Scientist: How does a nanobody grip a surface that mixes oily side chains with charged ones, when burying the first is favorable and stripping water from the second is costly? That is the problem on this DUF1488 domain-containing protein from Caulobacter.

The target sequence is: MPKYAFRFDVGHRKFRALGTLVFRDDAEAIAAFAALDAEGMAAELWRPDRKRVLATKLANGTTIVVDQAKP

The starting nanobody is: EVQLQASGGGFVQPGGSLRLSCAASGSTFSTKMIGWFRQAPGKEREFVSAIGGSGSGSSYYADSVKGRFTISRDNSKNTVYLQMNSLRAEDTATYYCAPFLVKLFSGDDKYWGQGTQVTVSS

Structure prediction before any mutation:
């Protein structure tokens, strides 16, 4: 199963990760990330094996899925 | 403010199972994401599993435990459970639960409580 990380901006653009999570695919990971309550922190859904941010969460809780330019 | 108490640890042989409980004593348990973390002696605290509040339903697992551990919650009892199966020696640690995952990286020990010891050994 692919590996993912939730990374949180803990101030001054310094991100901390919870470690490595596994989901069936990007769609499941994005849904889980969207449901996450980051309590006012900006956050990113990171996929290490492809070095890509798949989604971001704004400090107000809004989740933005990053447009995949290529399949 | 919610206070969480982890319990259910013990001594078990490799391949065994344990069920941990995280009981809330306060406030808005059903709406809070609850996480399990663990720390072995001499190591940094690491994420194990988390479960979203009511309505979200999402469960989160660290790679090292996916397929072996199952997190669940019972809001009527204000309790989150961690069912740990197929235990291995590397699962030996003190296990903690907490209501907000990111605050746990701040270094503020007042959120962690005493935890519950899990020891997996022959």
């Amino acid at each position: 199963m692919p590996k993912y990380a939730f990374r949180f901006d803990v101030g001054h653009r310094k991100f901390r990760a919870l470690g490595t999570l596994v989901f069936r695919d990007d769609a499941e990971a994005i849904a889980a990330f969207a449901a996450l309550d980051a309590e006012g922190m900006a956050a990113e859904l990171w996929r290490p094996d492809r070095k890509r941010v798949l989604a971001t969460k704004l400090a107000n809780g809004t989740t933005i899925v990053v447009d995949q330019a290529k399949p | 403010e919610v206070q969480l108490q982890a319990s259910g640890g013990g001594f078990v042989q490799p391949g065994g199972s344990l069920r941990l409980s995280c009981a809330a004593s306060g406030s808005t348990f059903s709406t809070k994401m609850i996480g399990w973390f663990r720390q072995a002696p001499g190591k940094e605290r690491e994420f194990v599993s988390a479960i979203g509040g009511s309505g979200s339903g999402s469960s989160y697992y660290a790679d090292s435990v996916k397929g072996r551990f199952t997190i669940s919650r019972d809001n009527s009892k204000n309790t989150v459970y961690l069912q740990m199966n197929s235990l291995r020696a590397e699962d030996t640690a003190t296990y903690y639960c907490a209501p907000f995952l990111v605050k746990l990286f701040s270094g503020d020990d007042k959120y962690w409580g005493q935890g519950t010891q899990v020891t997996v050994s022959s």

Colleague: The structures and binding effects we discuss are all computed, and none is measured. Numbering runs sequentially along each chain, with no antibody scheme. At the start, the binder's framework does much of the touching: F47 lies against target L18 and L21, Y60 against target F6 and A32, and D63 forms a salt bridge with target K3. The binder's CDR1 meets target L36 through M33, and CDR3 reaches target F8, R16, L18, E39 and M41.

Scientist: What does V102A do in the binder's CDR3?

Colleague: It is predicted to be beneficial. Neither valine nor alanine keeps steady contact with the target, but binder Y60 gains packing on target L21 and L36 and a hydrogen bond to the L36 backbone. The effect is presumably indirect. This variant becomes the parent sequence, the one on which further mutations are made and judged.

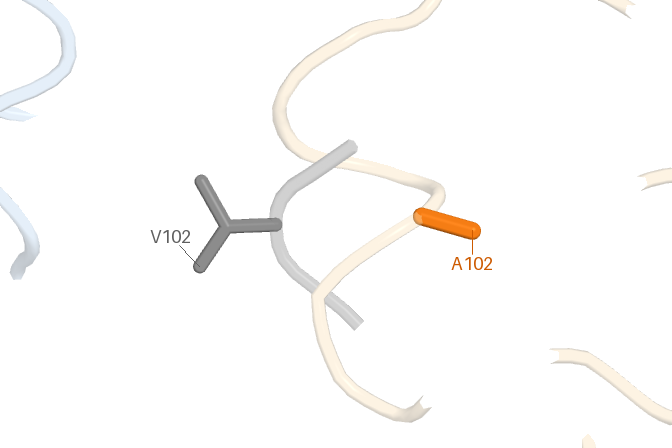
V102A with the old binder overlaid on the new pose and no target residue near enough to draw; close-ups show old side chains gray, new ones orange and target residues blue. These views use one predicted model apiece and draw its polar contacts as dashes; the description keeps to bonds found in a majority of the models.

Scientist: And F100G with L101K, in the same loop?

Colleague: Predicted affinity falls sharply. Binder F100 covers target F8 and L18 in the parent sequence, and L101 touches target F8, E39 and M41. The variant has no reliable bound arrangement. Removing both oily side chains while adding a charge may be too costly, though their effects can't be separated.

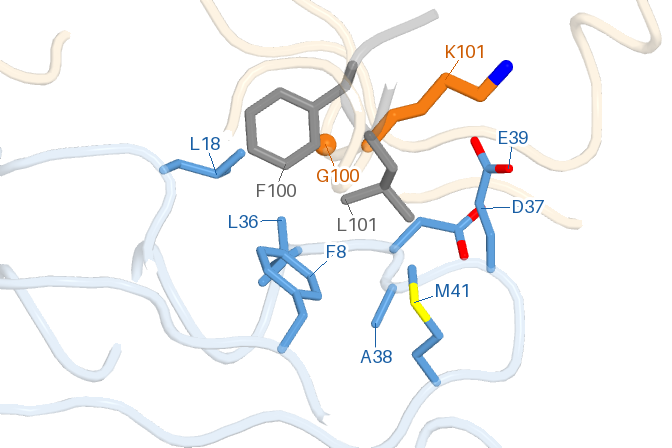
F100G and L101K beside target F8, L18, E39 and M41.

Scientist: What about F100R with K110R?

Colleague: Predicted affinity rises greatly, and both are carried forward. Binder position 100 leaves target F8 and L18 to lie against E39, a plausible partner for a positive side chain. Binder L101 and A102 gain backbone hydrogen bonds to that glutamate, and A102 meets target M41, while binder L104 lets go of target F8 and R16. Position 110 has no lasting contact either way, but neither mutation can take sole credit.

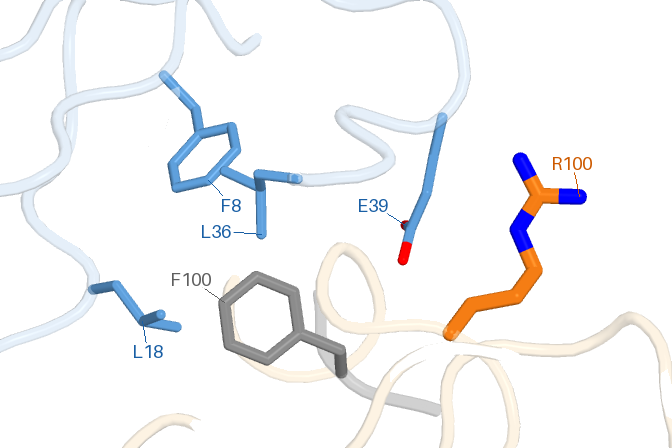
F100R among target F8, L18, L36 and E39.

Scientist: How do the conservative mutations R100K and L104I fare?

Colleague: The pair is predicted to be deleterious. The lysine only grazes target E39, isoleucine gives up the leucine's contact with target L18, and binder A102 loses its backbone hydrogen bond to E39. New packing by binder F37 and L101 apparently can't compensate. Keeping charge and oiliness doesn't guarantee keeping the fit.

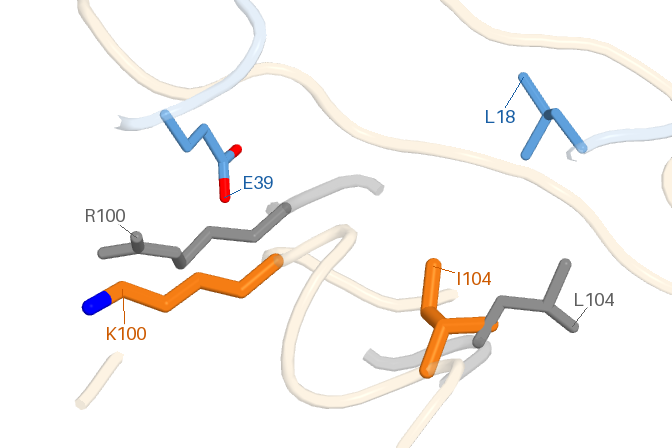
R100K and L104I with target L18 and E39.

Scientist: Suppose CDR3 takes L101P and F105Y.

Colleague: That brings a large fall in predicted affinity. Proline has no backbone NH to donate, and both binder 101 and 102 lose their backbone hydrogen bonds to target E39. Meanwhile, binder F105 spans target F8, V10, R16, A17 and L18, whereas tyrosine keeps only A17 and L18. Either loss could matter.

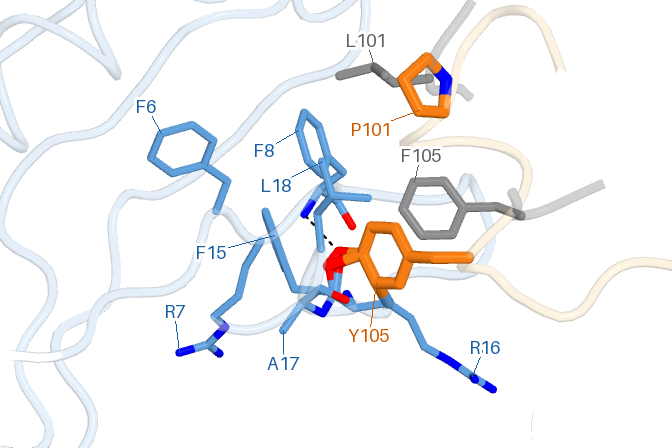
L101P and F105Y near target F8, R16, A17 and L18.

Scientist: What happens with L101Y and A102R?

Colleague: Together they are predicted to be strongly deleterious. In the parent sequence these binder positions hydrogen-bond to target E39 through their backbones and touch target L18 and M41. With both enlarged, no dependable pose emerges, so there are no new contacts to say which is responsible.

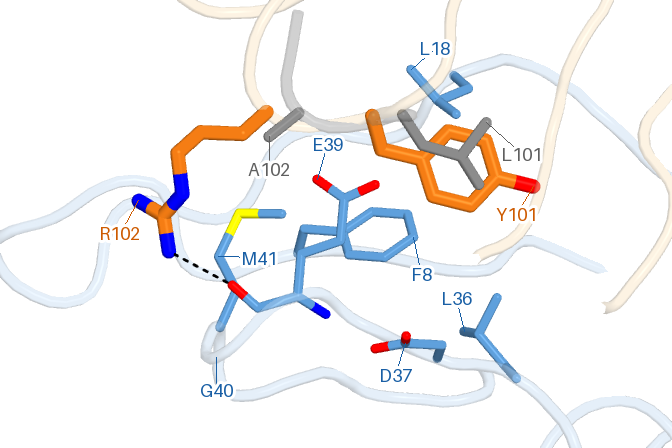
L101Y and A102R beside target L18, E39 and M41.

Scientist: And L101G paired with F105Y?

Colleague: Predicted affinity drops steeply, and the binder's placement becomes uncertain. Glycine removes the side chain that touches target L18 and probably loosens the backbone by target E39. Tyrosine adds a hydroxyl where binder F105 meets the target's largely oily strand surface. Both are plausible costs.

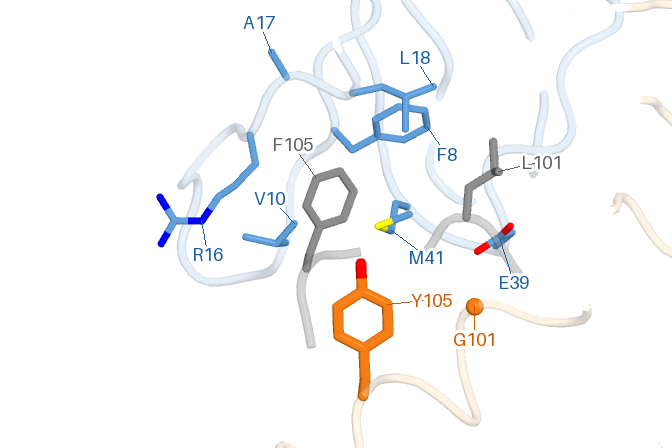
L101G and F105Y overlaid on the parent's pose, with target F8, V10, R16, L18 and E39.

Scientist: How about L101Y with L104F?

Colleague: This combination is predicted to be highly deleterious, with no trustworthy complex. Both binder leucines normally rest on target L18. Two rings might crowd each other there, but the variant doesn't tell us how either behaves alone.

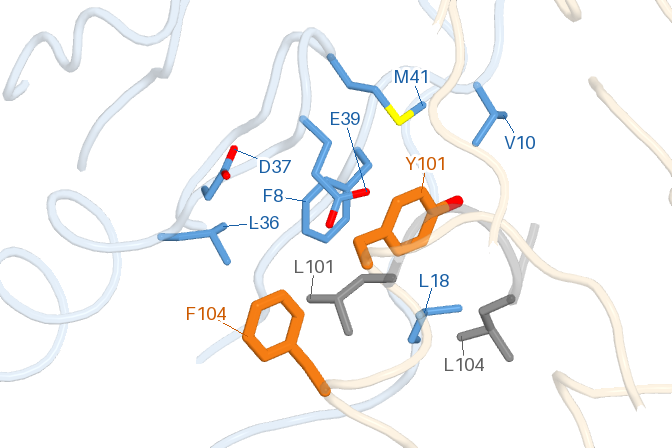
L101Y and L104F around target F8, V10, L18 and E39.

Scientist: What does F105W do by itself?

Colleague: Predicted affinity falls. Tryptophan keeps target F8, V10 and R16 and reaches M41, but leaves A17 and L18. The larger ring seems to sit differently, suggesting that shape matters more here than added surface.

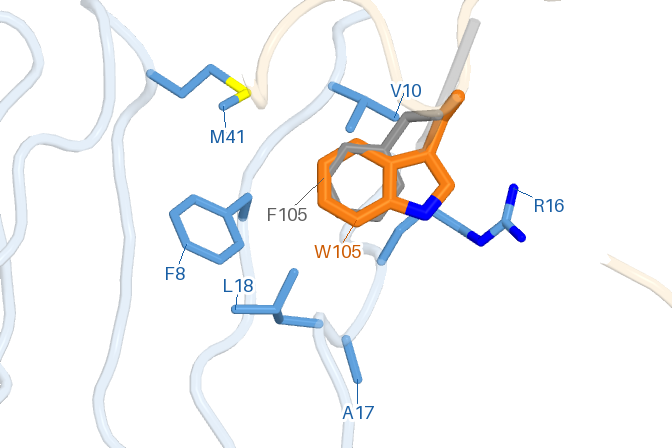
F105W against target F8, V10, R16, A17, L18 and M41.

Scientist: Moving to the binder's CDR2, what about S56I?

Colleague: It is predicted to be strongly deleterious, and no convincing pose remains. The serine has no steady target contact, so lost contacts don't explain this. A bulky, branched side chain may disturb the glycine-rich loop.

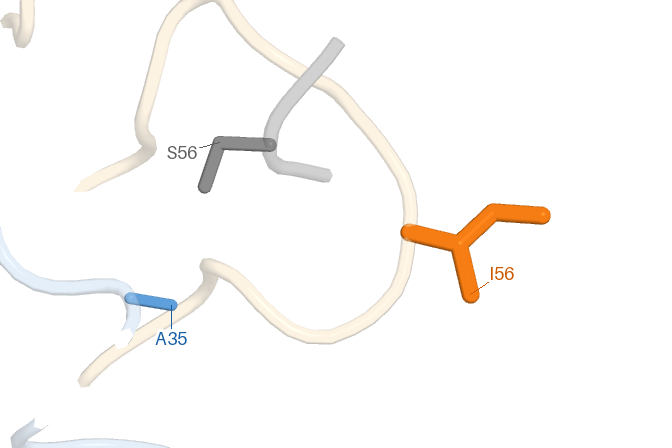
S56I overlaid on the parent's pose, near target A35.

Scientist: And M33R in CDR1 together with S56F?

Colleague: Predicted affinity falls a long way, without a well-defined complex. Binder M33 normally rests on target L36, and arginine would bring a charge to that oily contact. Position 56 also gains bulk again, so either mutation could be responsible.

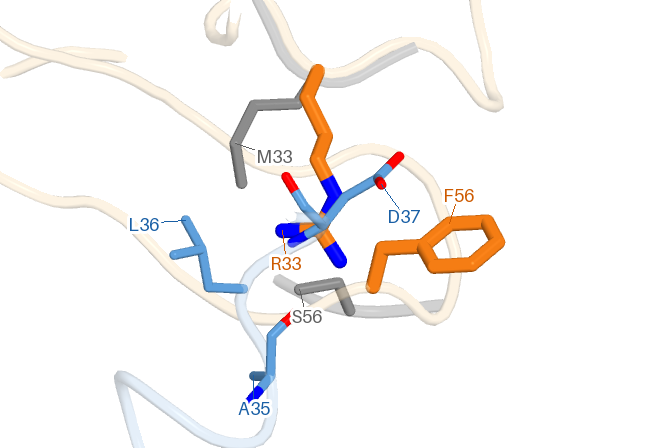
M33R and S56F overlaid on the parent's pose, with target A35, L36 and D37.

Scientist: Back in CDR3, what do R100Y and L101Y give?

Colleague: A large drop in predicted affinity. The rings do find partners: binder Y100 takes target F8 and L18, while Y101 touches target F8, A38, E39 and M41 and hydrogen-bonds to the D37 backbone. Binder K32 even gains a salt bridge to target E39. But the pose shifts, and binder Y60 loses its packing on target A32 and L36 and its hydrogen bond to L36. The loop's gains appear to come at the framework's expense.

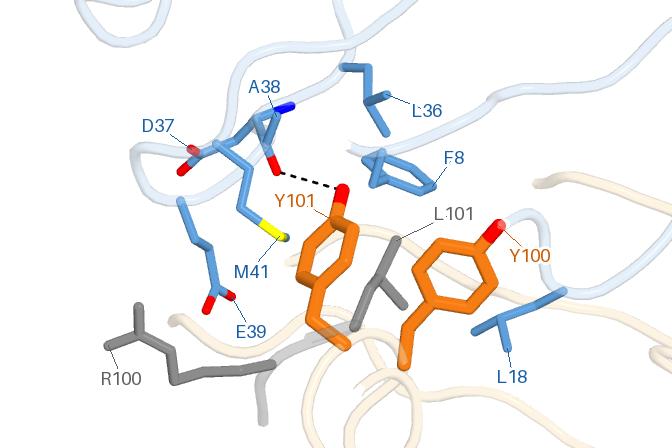
R100Y and L101Y among target F8, L18, D37, E39 and M41.

Scientist: What about R100G with A102R?

Colleague: The pair is predicted to be beneficial and enters the parent sequence. Glycine hardly reaches target E39, but binder R102 keeps the backbone hydrogen bond to it, adds a side-chain bond to the E39 backbone, and still lies on target M41. Binder F105 gains M41 too, though K66 leaves target V22. Both substitutions appeared earlier in deleterious pairs that also replaced binder L101, which shows how little a pair says about each member.

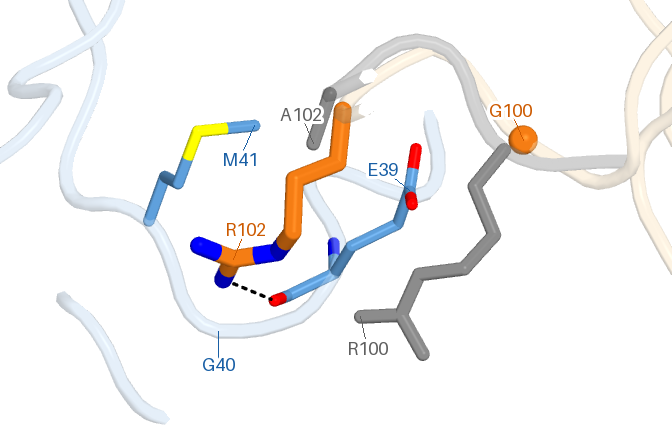
R100G and A102R beside target E39, G40 and M41.

Scientist: From there, how do G100K and F105L fare?

Colleague: Predicted affinity falls sharply. Lysine makes no more than glancing contact with target E39. Leucine keeps much of the ring's packing and adds a backbone hydrogen bond to target R16, but loses A17. Farther away, binder Y60 and K66 lose hydrogen bonds to the backbones of target L36 and V22, respectively. A weakened framework grip may contribute.

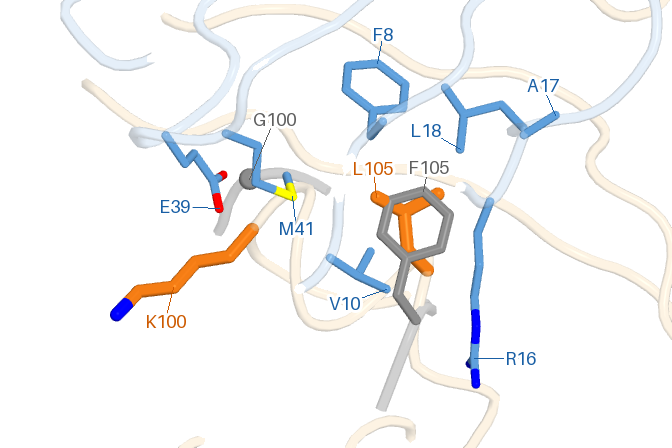
G100K and F105L with target F8, V10, R16, L18, E39 and M41.

Scientist: And P99F with L104F?

Colleague: Predicted affinity rises, so both are kept. Binder L104 only brushes target R16 and L18, whereas phenylalanine settles onto L18. Binder L101 also gains target F8, and K66 regains target V22. F99 has no lasting target contact, though replacing proline could reshape the loop. Better coverage of the oily patch is a reasonable explanation, but the credit belongs to the pair.

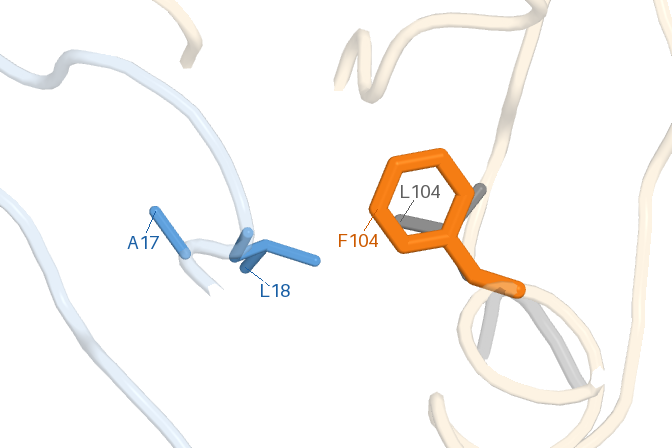
L104F beside target A17 and L18.

Scientist: What does L101H do alone?

Colleague: It is predicted to be strongly deleterious. Histidine retains the leucine's contacts with target F8 and L18 and the backbone hydrogen bond to E39. Only binder M33's contact with target D37 goes, which hardly explains so large an effect. A polar ring may be costly to bury against those oily residues.

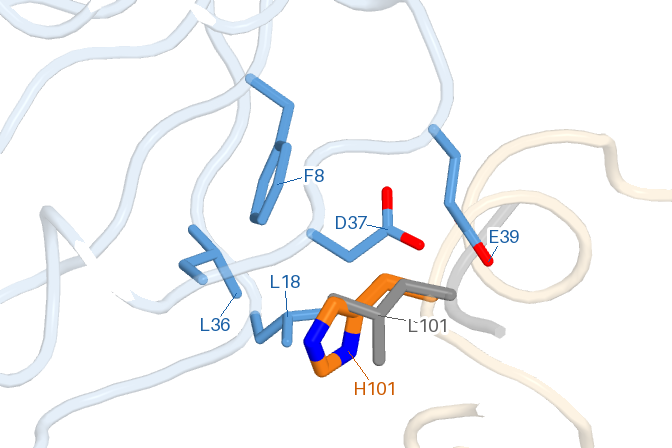
L101H near target F8, L18, L36 and E39.

Scientist: And L101Y alone?

Colleague: Predicted affinity falls. Tyrosine keeps target F8, L18 and the E39 hydrogen bond, and adds L36, but binder F105 loses target L18 and K66 loses target V22. The ring may displace its neighbors where leucine fits among them.

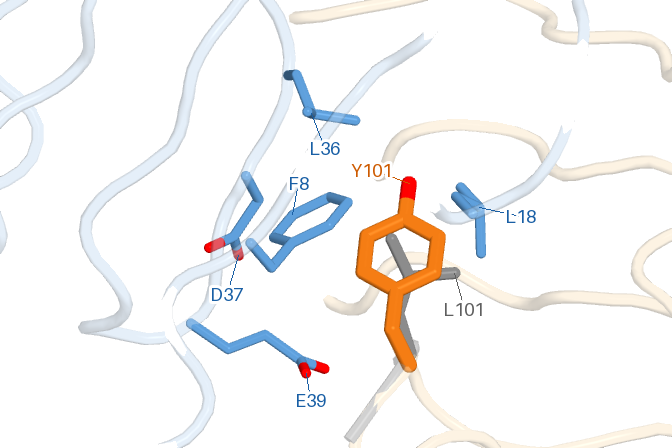
L101Y near target F8, L18, L36 and E39.

Scientist: What happens with R102V?

Colleague: That mutation is predicted to be deleterious. Valine touches target E39 and M41 and makes a backbone hydrogen bond to E39, but its side chain cannot supply arginine's bond to the E39 backbone. Binder M33 also loses target D37. A long hydrogen-bond donor seems to suit this position better than a short, branched hydrocarbon.

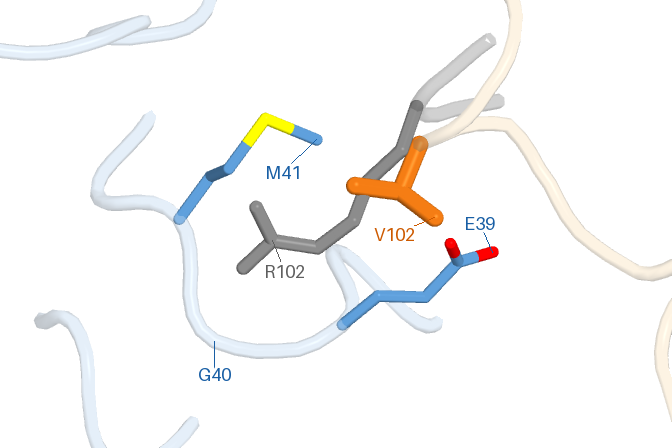
R102V beside target E39, G40 and M41.

Scientist: Which design comes out best overall?

Colleague: The one carrying P99F, F100G, V102R, L104F and K110R relative to the start. Its predicted affinity is far higher, and its interface is modelled with confidence.

Its sequence is: EVQLQASGGGFVQPGGSLRLSCAASGSTFSTKMIGWFRQAPGKEREFVSAIGGSGSGSSYYADSVKGRFTISRDNSKNTVYLQMNSLRAEDTATYYCAFGLRKFFSGDDRYWGQGTQVTVSS

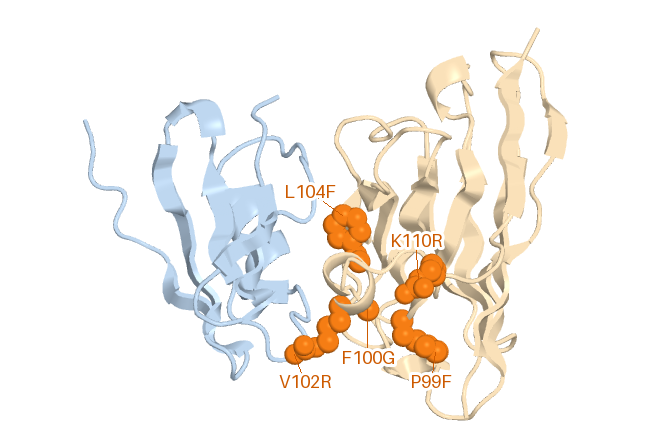
The whole final complex, with the target pale blue, the binder pale orange and side chains that differ from the start as orange spheres.

Scientist: So what does this target want from a binder?

Colleague: The predictions favor nonpolar side chains of the right shape over target F8, V10, L18 and M41: leucine at binder 101, phenylalanine at 105 and, on paired evidence, phenylalanine at 104. At target E39 they favor hydrogen bonds from the binder's 101 backbone and from arginine at 102, with glycine accepted at 100 in that setting.

They also favor preserving the rest of the grip: binder Y60 against target F6, L21, A32 and L36, D63 paired with target K3 and T20, K66 on target V22, F47 on target L18, and M33 on target L36. These roles rest mainly on modelled contacts. They argue against polar or bulky rings at binder 101, tryptophan at 105, valine at 102, bulk at 56, and new CDR3 contacts that pull the framework away from the target.